Client: The target is a DUF3969 family protein from Marininema halotolerans: MKIEVNKKVEMEQLSLVICIGLLQAFKEGALTLEEIEQYFFSPYTAKKLEQIGLDKKITDIVWMGCELEDIASLIPGELNNEISSLINVSLKEIDKIKNKQLPDKLLR

The starting nanobody, numbered sequentially along its chain, is: EVQLQASGGGFVQPGGSLRLSCAASGATFRVLAMGWFRQAPGKEREFVSAIYTILGDRHYYADSVKGRFTISRDNSKNTVYLQMNSLRAEDTATYYCAWKHAGSETVSWAYWGQGTQVTVSS

Co-folded model of the target and the binder:
Amino acid sequence: MKIEVNKKVEMEQLSLVICIGLLQAFKEGALTLEEIEQYFFSPYTAKKLEQIGLDKKITDIVWMGCELEDIASLIPGELNNEISSLINVSLKEIDKIKNKQLPDKLLR
Amino acid sequence: EVQLQASGGGFVQPGGSLRLSCAASGATFRVLAMGWFRQAPGKEREFVSAIYTILGDRHYYADSVKGRFTISRDNSKNTVYLQMNSLRAEDTATYYCAWKHAGSETVSWAYWGQGTQVTVSS
């Protein structure tokens, strides 16, 4: 399966949707922290999105997602609040993105 | 290269207060968090407090210091502070400041100061 996105606004929308989906799946116990890190919440992904030139708020969400392992280890009582906060910030960023055209189909 | 200079340690009686500071210089990498750890002789280094600077400042405390210690930073400087109130003998340790840095695969507390001694004794 291949997913292709060529327009910056669509890359930003998709990146935020991926963050929300992974964070919600982790919150509900459907995915592990290691799995969401492997999928998206890593310095590799954050740096790739920066190289593409995505909005800093979006790359910062990915960077903060990289901190969840540290929070889980050092300050576990804050983990659920931080997950919910990241989901909420991601939703607010989607609302700020005003794409007046329907996105292209993702699968290629 | 990031260089960290911690200061403000000393000797204090139980119930007393100290304020630690840690200034960074030479930072060319994105700083993800600034924090304080401590190590007493014969013990493992333990987390004390941190400010995570992504998406606005978030302040975190170990349960053992919550309500007694306050972490802050100077918005115009690369400096973090730890206000330590109601000090106890158990707070005696070398206090290290650390900056969190992103590597290629992980984020880590990669930069450490030399430490400052805090001794709480009657």
């Amino acid at each position: 399966m291949k997913i292709e996105v060529n327009k910056k606004v669509e890359m930003e929308q998709l990146s935020l949707v991926i963050c929300i989906g992974l964070l919600q799946a982790f919150k509900e116990g459907a995915l592990t922290l290691e799995e969401i890190e492997q999928y998206f919440f890593s310095p590799y992904t954050a740096k790739k999105l920066e190289q593409i030139g995505l909005d800093k708020k979006i790359t910062d969400i990915v960077w903060m997602g990289c901190e969840l392992e540290d929070i889980a280890s050092l300050i576990p009582g804050e983990l659920n609040n931080e997950i919910s906060s990241l989901i909420n910030v991601s939703l607010k960023e989607i609302d700020k993105i005003k794409n007046k055209q329907l996105p292209d189909k993702l699968l290629r | 290269e990031v260089q960290l200079q911690a200061s403000g340690g000393g000797f204090v009686q139980p119930g007393g207060s100290l304020r630690l500071s840690c200034a960074a210089s030479g930072a060319t990498f994105r700083v993800l968090a600034m924090g304080w750890f401590r190590q007493a002789p014969g013990k493992e280094r333990e987390f004390v407090s941190a400010i995570y600077t992504i998406l606005g400042d978030r302040h975190y405390y170990a349960d053992s210091v919550k309500g007694r210690f306050t972490i802050s930073r100077d918005n115009s400087k690369n400096t973090v502070y730890l206000q330590m109130n109601s000090l106890r003998a158990e707070d005696t340790a070398t206090y290290y400041c650390a900056w969190k840095h992103a590597g290629s695969e992980t984020v880590s507390w990669a930069y450490w100061g030399q430490g400052t001694q805090v001794t709480v004794s009657s």

Consultant: All structures and outcomes here are computed predictions, with no experimental testing behind them.

Client: The first round tries Val107→Thr in CDR3, where valine grazes target Pro43, Trp63, Cys66 and Glu67. What happens?

Consultant: It ranks better and becomes the current lead. Threonine packs against and hydrogen-bonds to target Glu67, probably benefiting from a hydroxyl that similarly sized valine lacks.

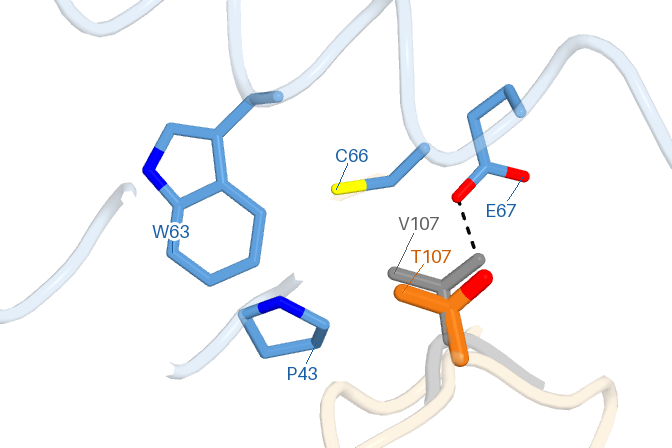
Val107→Thr near target Trp63, Cys66 and Glu67, with the old side chain gray, the new orange and target residues blue. Each close-up shows one of several predicted models, with close polar atoms joined by dashes; the discussion ignores those that don't recur across predictions.

Client: And Ser104→Thr in CDR3? Serine brushes target Pro43 and Tyr44.

Consultant: The ranking holds level, so serine stays. Threonine also reaches target Lys47, apparently too lightly to matter.

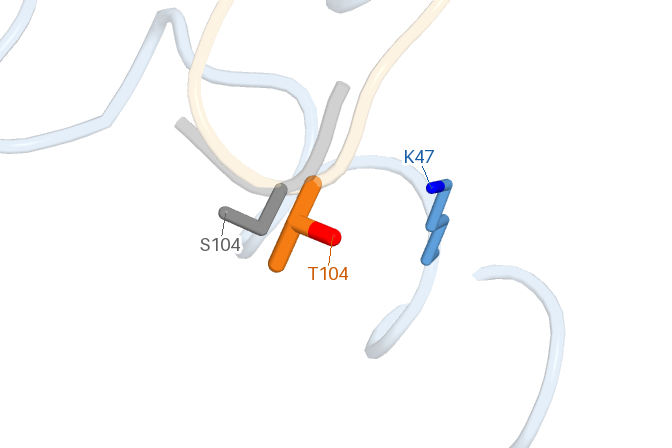
Ser104→Thr beside target Lys47.

Client: What about Leu55→Phe and Arg58→Ser in CDR2, with Thr107→Lys? Leucine rests against target Lys57, Asp60, Ile61 and Met64. Arginine contacts target Met64 and Ser85 and salt-bridges Glu82, while threonine bonds to target Glu67.

Consultant: This ranks far worse. Phenylalanine trades target Lys57 for Leu86 and Val89, serine loses contact, and lysine pairs with target Glu37 and Glu69. The new salt bridges seemingly cannot offset the losses, though no single replacement can be blamed.

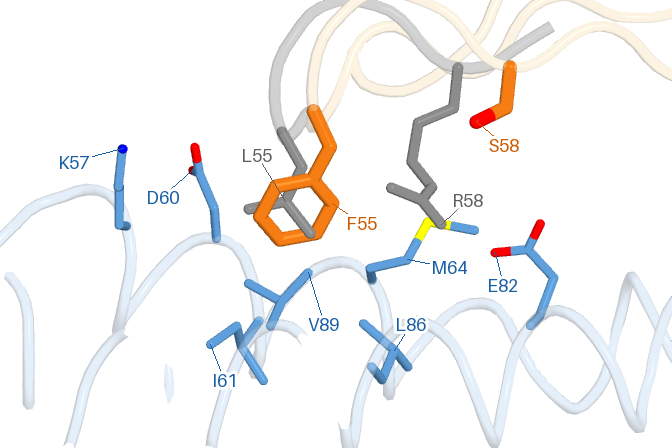
Leu55→Phe and Arg58→Ser near target Lys57, Met64, Glu82 and Val89.

Client: How does Leu55→Trp fare alone, at that same patch?

Consultant: It ranks worse. Tryptophan also exchanges target Lys57 for Leu86 and Val89, and binder Arg58 leaves target Met64. The bulky ring may disturb neighboring packing.

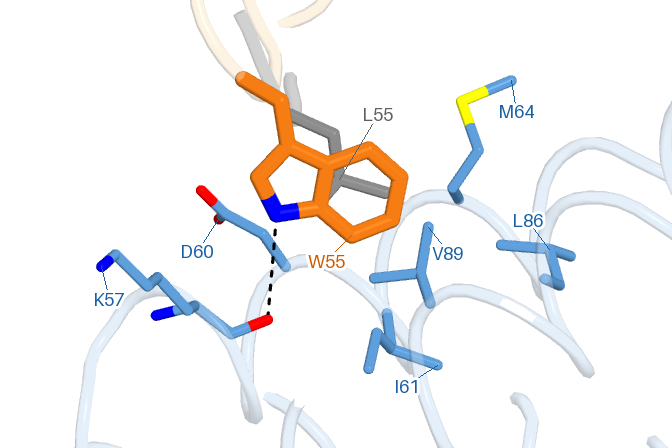
Leu55→Trp among target Lys57, Ile61, Met64, Leu86 and Val89.

Client: Consider Arg30→Asn in CDR1, Ser104→Thr and Thr107→Val. Arginine salt-bridges target Glu50 and Asp60 and touches Trp63, serine skims target Pro43 and Tyr44, and threonine bonds to target Glu67.

Consultant: The combination ranks worse. Asparagine makes no lasting contact, and valine packs against target Cys66 without the hydrogen bond. Since Thr104 was neutral alone, the lost polar interactions are the likelier cause.

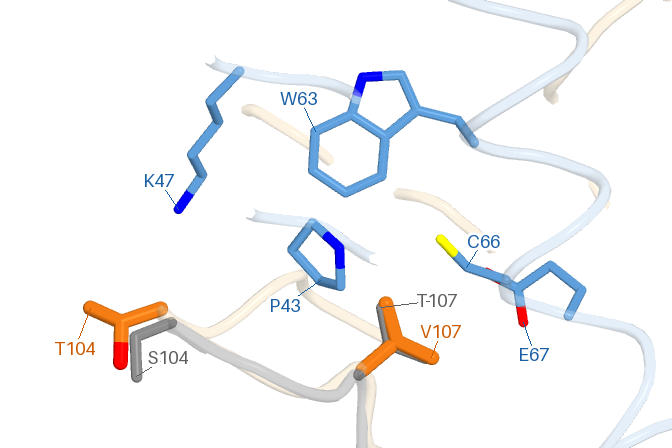
Thr107→Val and Ser104→Thr near target Pro43, Lys47, Cys66 and Glu67.

Client: And Ile54→Phe, Leu55→Val and Arg58→Val, all in CDR2? Isoleucine lies against target Asp60, Trp63 and Met64, with leucine adjacent and arginine paired to target Glu82.

Consultant: Together they rank worse. Phe54 keeps the same partners, while Val55 gains a backbone hydrogen bond to target Asp60 but loses Lys57, Ile61 and Met64. Val58 hardly reaches target Glu82. Reduced packing and the missing salt bridge plausibly contribute.

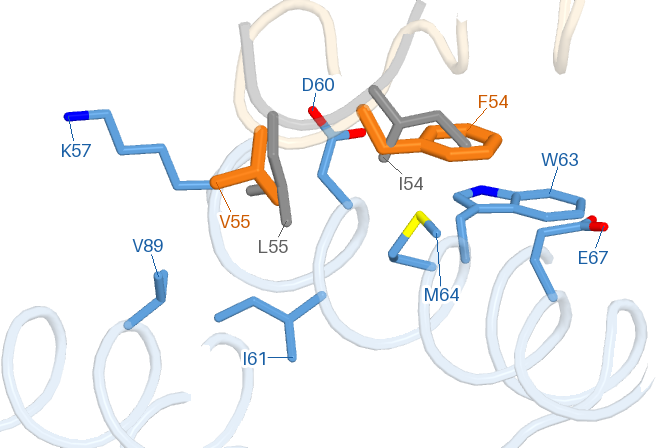
Leu55→Val and Ile54→Phe near target Asp60, Trp63, Met64 and Val89.

Client: What of Leu32→Gln in CDR1, Tyr52→Glu in CDR2 and Gly103→Ser in CDR3? Leucine contacts target Trp63, tyrosine touches target Met64 and hydrogen-bonds to Glu67, and glycine's backbone bonds to target Lys47.

Consultant: The result ranks worse. Glutamine and serine make only glancing contacts, and glutamate retains just target Met64. Losing hydrogen bonds while bringing negative charge toward an acidic surface may explain it.

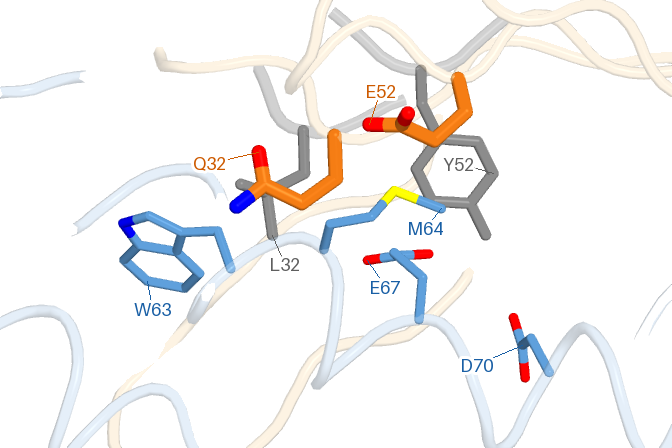
Tyr52→Glu and Leu32→Gln near target Trp63, Met64, Glu67 and Asp70.

Client: Does Ser104→Leu alter things, given serine's light touch on target Pro43 and Tyr44?

Consultant: It ranks about the same and is not kept. A backbone hydrogen bond to target Tyr44 appears, while binder Arg30 leaves target Trp63. This peripheral position seems tolerant.

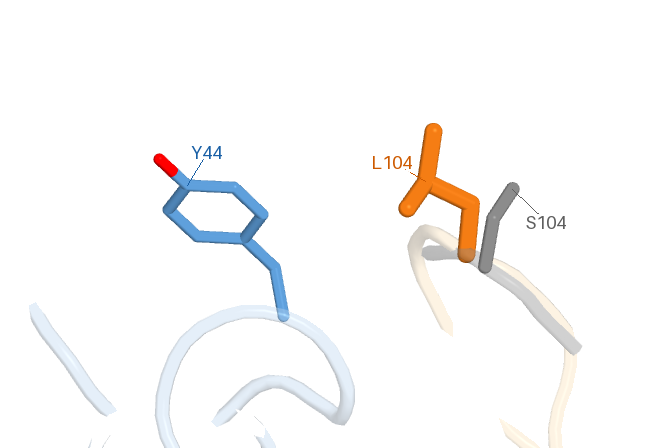
Ser104→Leu beside target Tyr44.

Client: How about Arg58→Trp, Lys100→Tyr and Gly103→Phe? Arginine pairs with target Glu82, the CDR3 lysine with target Glu67 and Asp70, and glycine bonds to target Lys47.

Consultant: That ranks far worse. Tryptophan and tyrosine pack against the same acids without salt bridges, phenylalanine only skims the target, and binder Thr107 loses target Glu67. Aromatic bulk appears a poor substitute for this polar network.

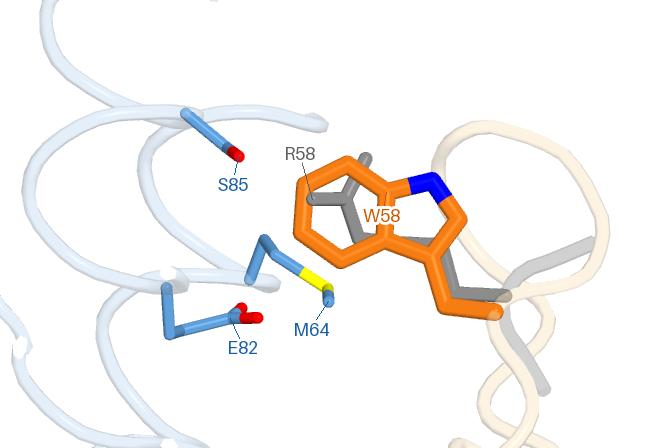
Arg58→Trp near target Met64, Glu82 and Ser85.

Client: This round combines Ile54→Pro with Ser108→Glu and Ala110→Lys in CDR3. Isoleucine touches target Asp60, Trp63 and Met64, and the others have no consistent contact. The outcome?

Consultant: It ranks better, and all three enter the current lead. Proline keeps those partners, Glu108 and Lys110 stay off the target, and binder Leu55 gains a backbone hydrogen bond to target Asp60. Proline may stiffen the loop favorably, but this round cannot separate the replacements.

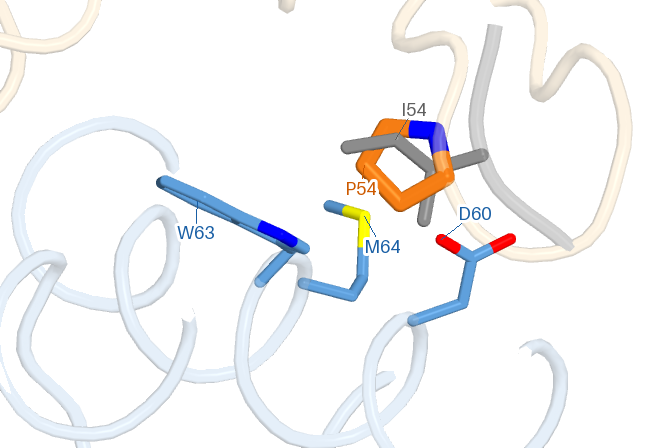
Ile54→Pro against target Asp60, Trp63 and Met64.

Client: And Pro54→Ile, Arg58→Ser and Ser104→Asp? Proline occupies that patch, arginine pairs with target Glu82, and serine brushes target Pro43, Tyr44 and Lys47.

Consultant: These rank worse. Aspartate salt-bridges target Lys47, but Ser58 loses contact and binder Leu55 loses its backbone bond. The CDR2 losses probably outweigh the peripheral gain.

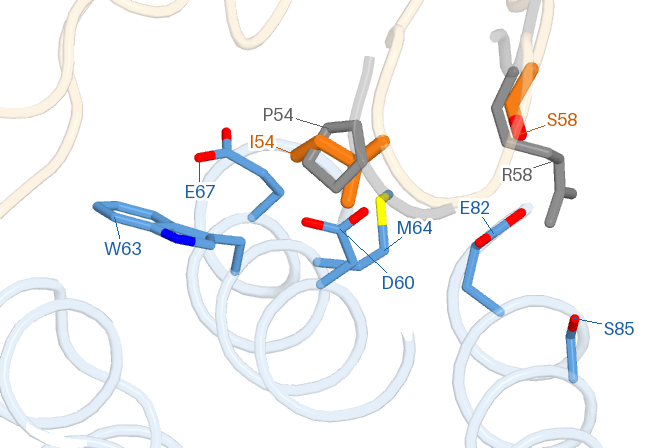
Pro54→Ile and Arg58→Ser near target Asp60, Trp63, Met64 and Glu82.

Client: What follows from His101→Phe, Ser104→Thr and Glu105→Pro in CDR3? Histidine has no stable contact, while serine and glutamate graze the target around Pro43 and Tyr44.

Consultant: The ranking is essentially unchanged, leaving the current lead in place. Phenylalanine stays clear and proline skims target Pro43. Threonine packs against target Pro43 and Lys47, perhaps offset by binder Arg30 losing target Glu50 and Trp63.

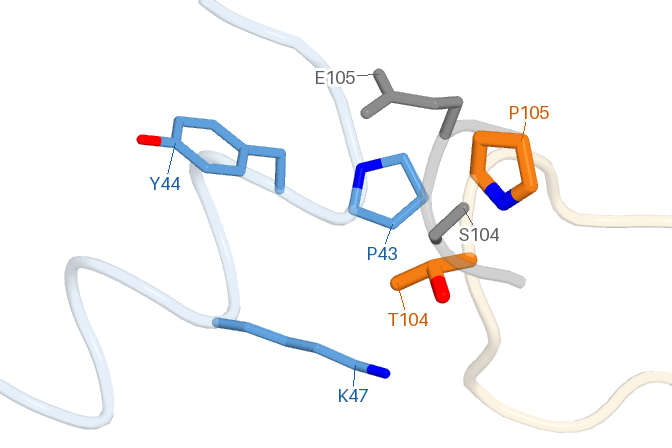
Ser104→Thr and Glu105→Pro near target Pro43, Tyr44 and Lys47.

Client: Suppose His101→Phe and Glu105→Pro come instead with Gly103→Asp, at the glycine bonded to target Lys47?

Consultant: This set ranks better and joins the current lead. Neither Phe101 nor Asp103 makes steady contact, and Pro105 only brushes target Pro43. Binder Thr107 gains a hydrogen bond to target Cys66's backbone, and binder Arg58 regains target Met64. Other contacts disappear, so a changed loop shape is only a tentative explanation.

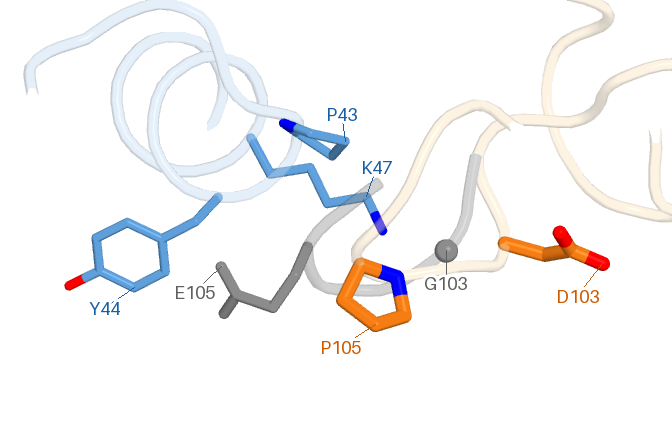
Glu105→Pro and Gly103→Asp near target Pro43, Tyr44 and Lys47.

Client: What does Lys100→Glu do? Lysine salt-bridges target Glu67 and Asp70.

Consultant: It ranks about the same, and lysine is retained. Glutamate sits near both acids, where repulsion would be expected. The contacts do not explain this tolerance.

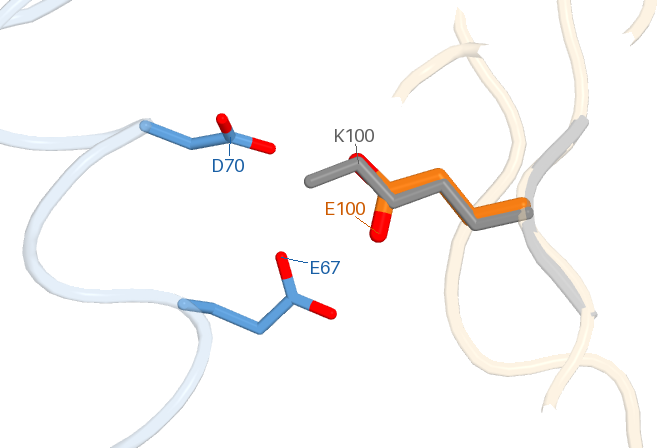
Lys100→Glu beside target Glu67 and Asp70.

Client: And Leu32→Lys, Pro54→Ala and Leu55→Phe? Leu32 touches target Trp63, proline touches target Asp60, Trp63 and Met64, and Leu55 contacts target Lys57, Asp60 and Ile61.

Consultant: The trio ranks far worse. Lysine adds a salt bridge to target Glu67, but alanine keeps only target Met64. Phenylalanine extends toward target Leu86 and Val89 without the backbone bond, and binder Arg30 loses target Asp60. Disruption around that aspartate is a plausible cause.

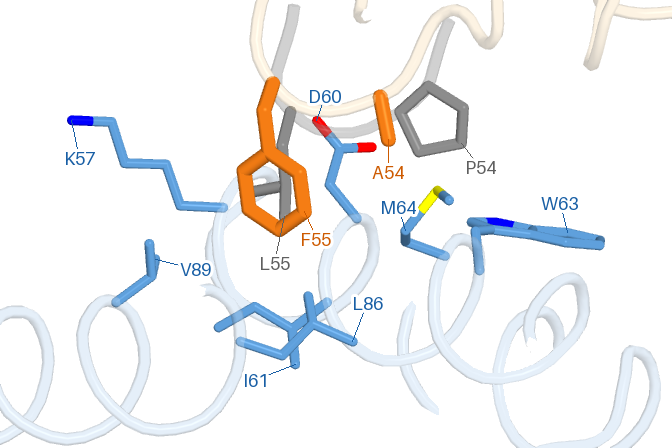
Leu55→Phe and Pro54→Ala near target Asp60, Trp63, Met64 and Val89.

Client: What about Pro54→Ile alone, against target Asp60, Trp63 and Met64?

Consultant: It ranks far worse. Isoleucine has the same partners, yet binder Leu55 loses its backbone bond to target Asp60. This isolates proline's value, which probably lies in shaping the backbone.

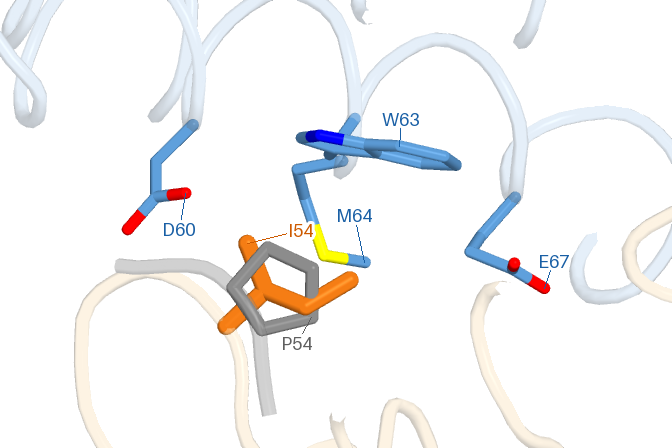
Pro54→Ile near target Asp60, Trp63, Met64 and Glu67.

Client: And Leu55→Phe alone? Leucine touches target Lys57, Asp60 and Ile61, and its backbone bonds to that aspartate.

Consultant: It ranks worse. Phenylalanine preserves those interactions and adds target Val89, so the contacts offer no explanation. As with tryptophan, the ring may fit less comfortably.

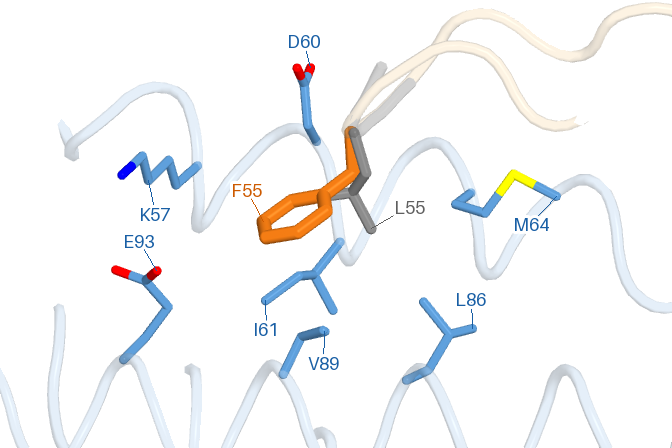
Leu55→Phe among target Lys57, Asp60, Ile61 and Val89.

Client: Which design comes out best overall?

Consultant: The current lead, carrying Ile54→Pro, His101→Phe, Gly103→Asp, Glu105→Pro, Val107→Thr, Ser108→Glu and Ala110→Lys. It ranks far better than the start, with a confidently predicted interface: EVQLQASGGGFVQPGGSLRLSCAASGATFRVLAMGWFRQAPGKEREFVSAIYTPLGDRHYYADSVKGRFTISRDNSKNTVYLQMNSLRAEDTATYYCAWKFADSPTTEWKYWGQGTQVTVSS

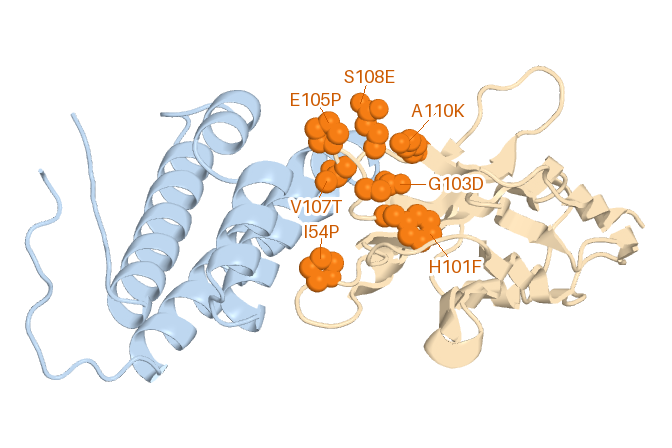
The final complex, with the target pale blue, the binder pale orange and changed side chains as orange spheres.

Client: What does this target want from a binder?

Consultant: The predictions favor close packing on its helical face, bordered by polar partners for its acids. The clearest binder preferences are rigid Pro54 against target Asp60, Trp63 and Met64, aliphatic Leu55 against target Lys57 and Ile61, and small, hydroxyl-bearing Thr107 beside target Cys66 and Glu67.

Binder Arg30 and Arg58 supply positive charge to target Asp60 and Glu82, while binder Leu32 and Tyr52 cover target Trp63 and Met64. Replacing these ranks worse, though always in combination. Binder Phe37, Phe47 and Tyr60 cover the hydrophobic patch around target Leu74 and Ile75, and binder Trp109 bonds to target Asp70, but none is varied.

Binder position 104 tolerates threonine or leucine, and position 100 tolerates charge reversal. The predictions argue against aromatic rings at binder position 55, giving up Pro54 or Thr107, and sacrificing central contacts for extra salt bridges.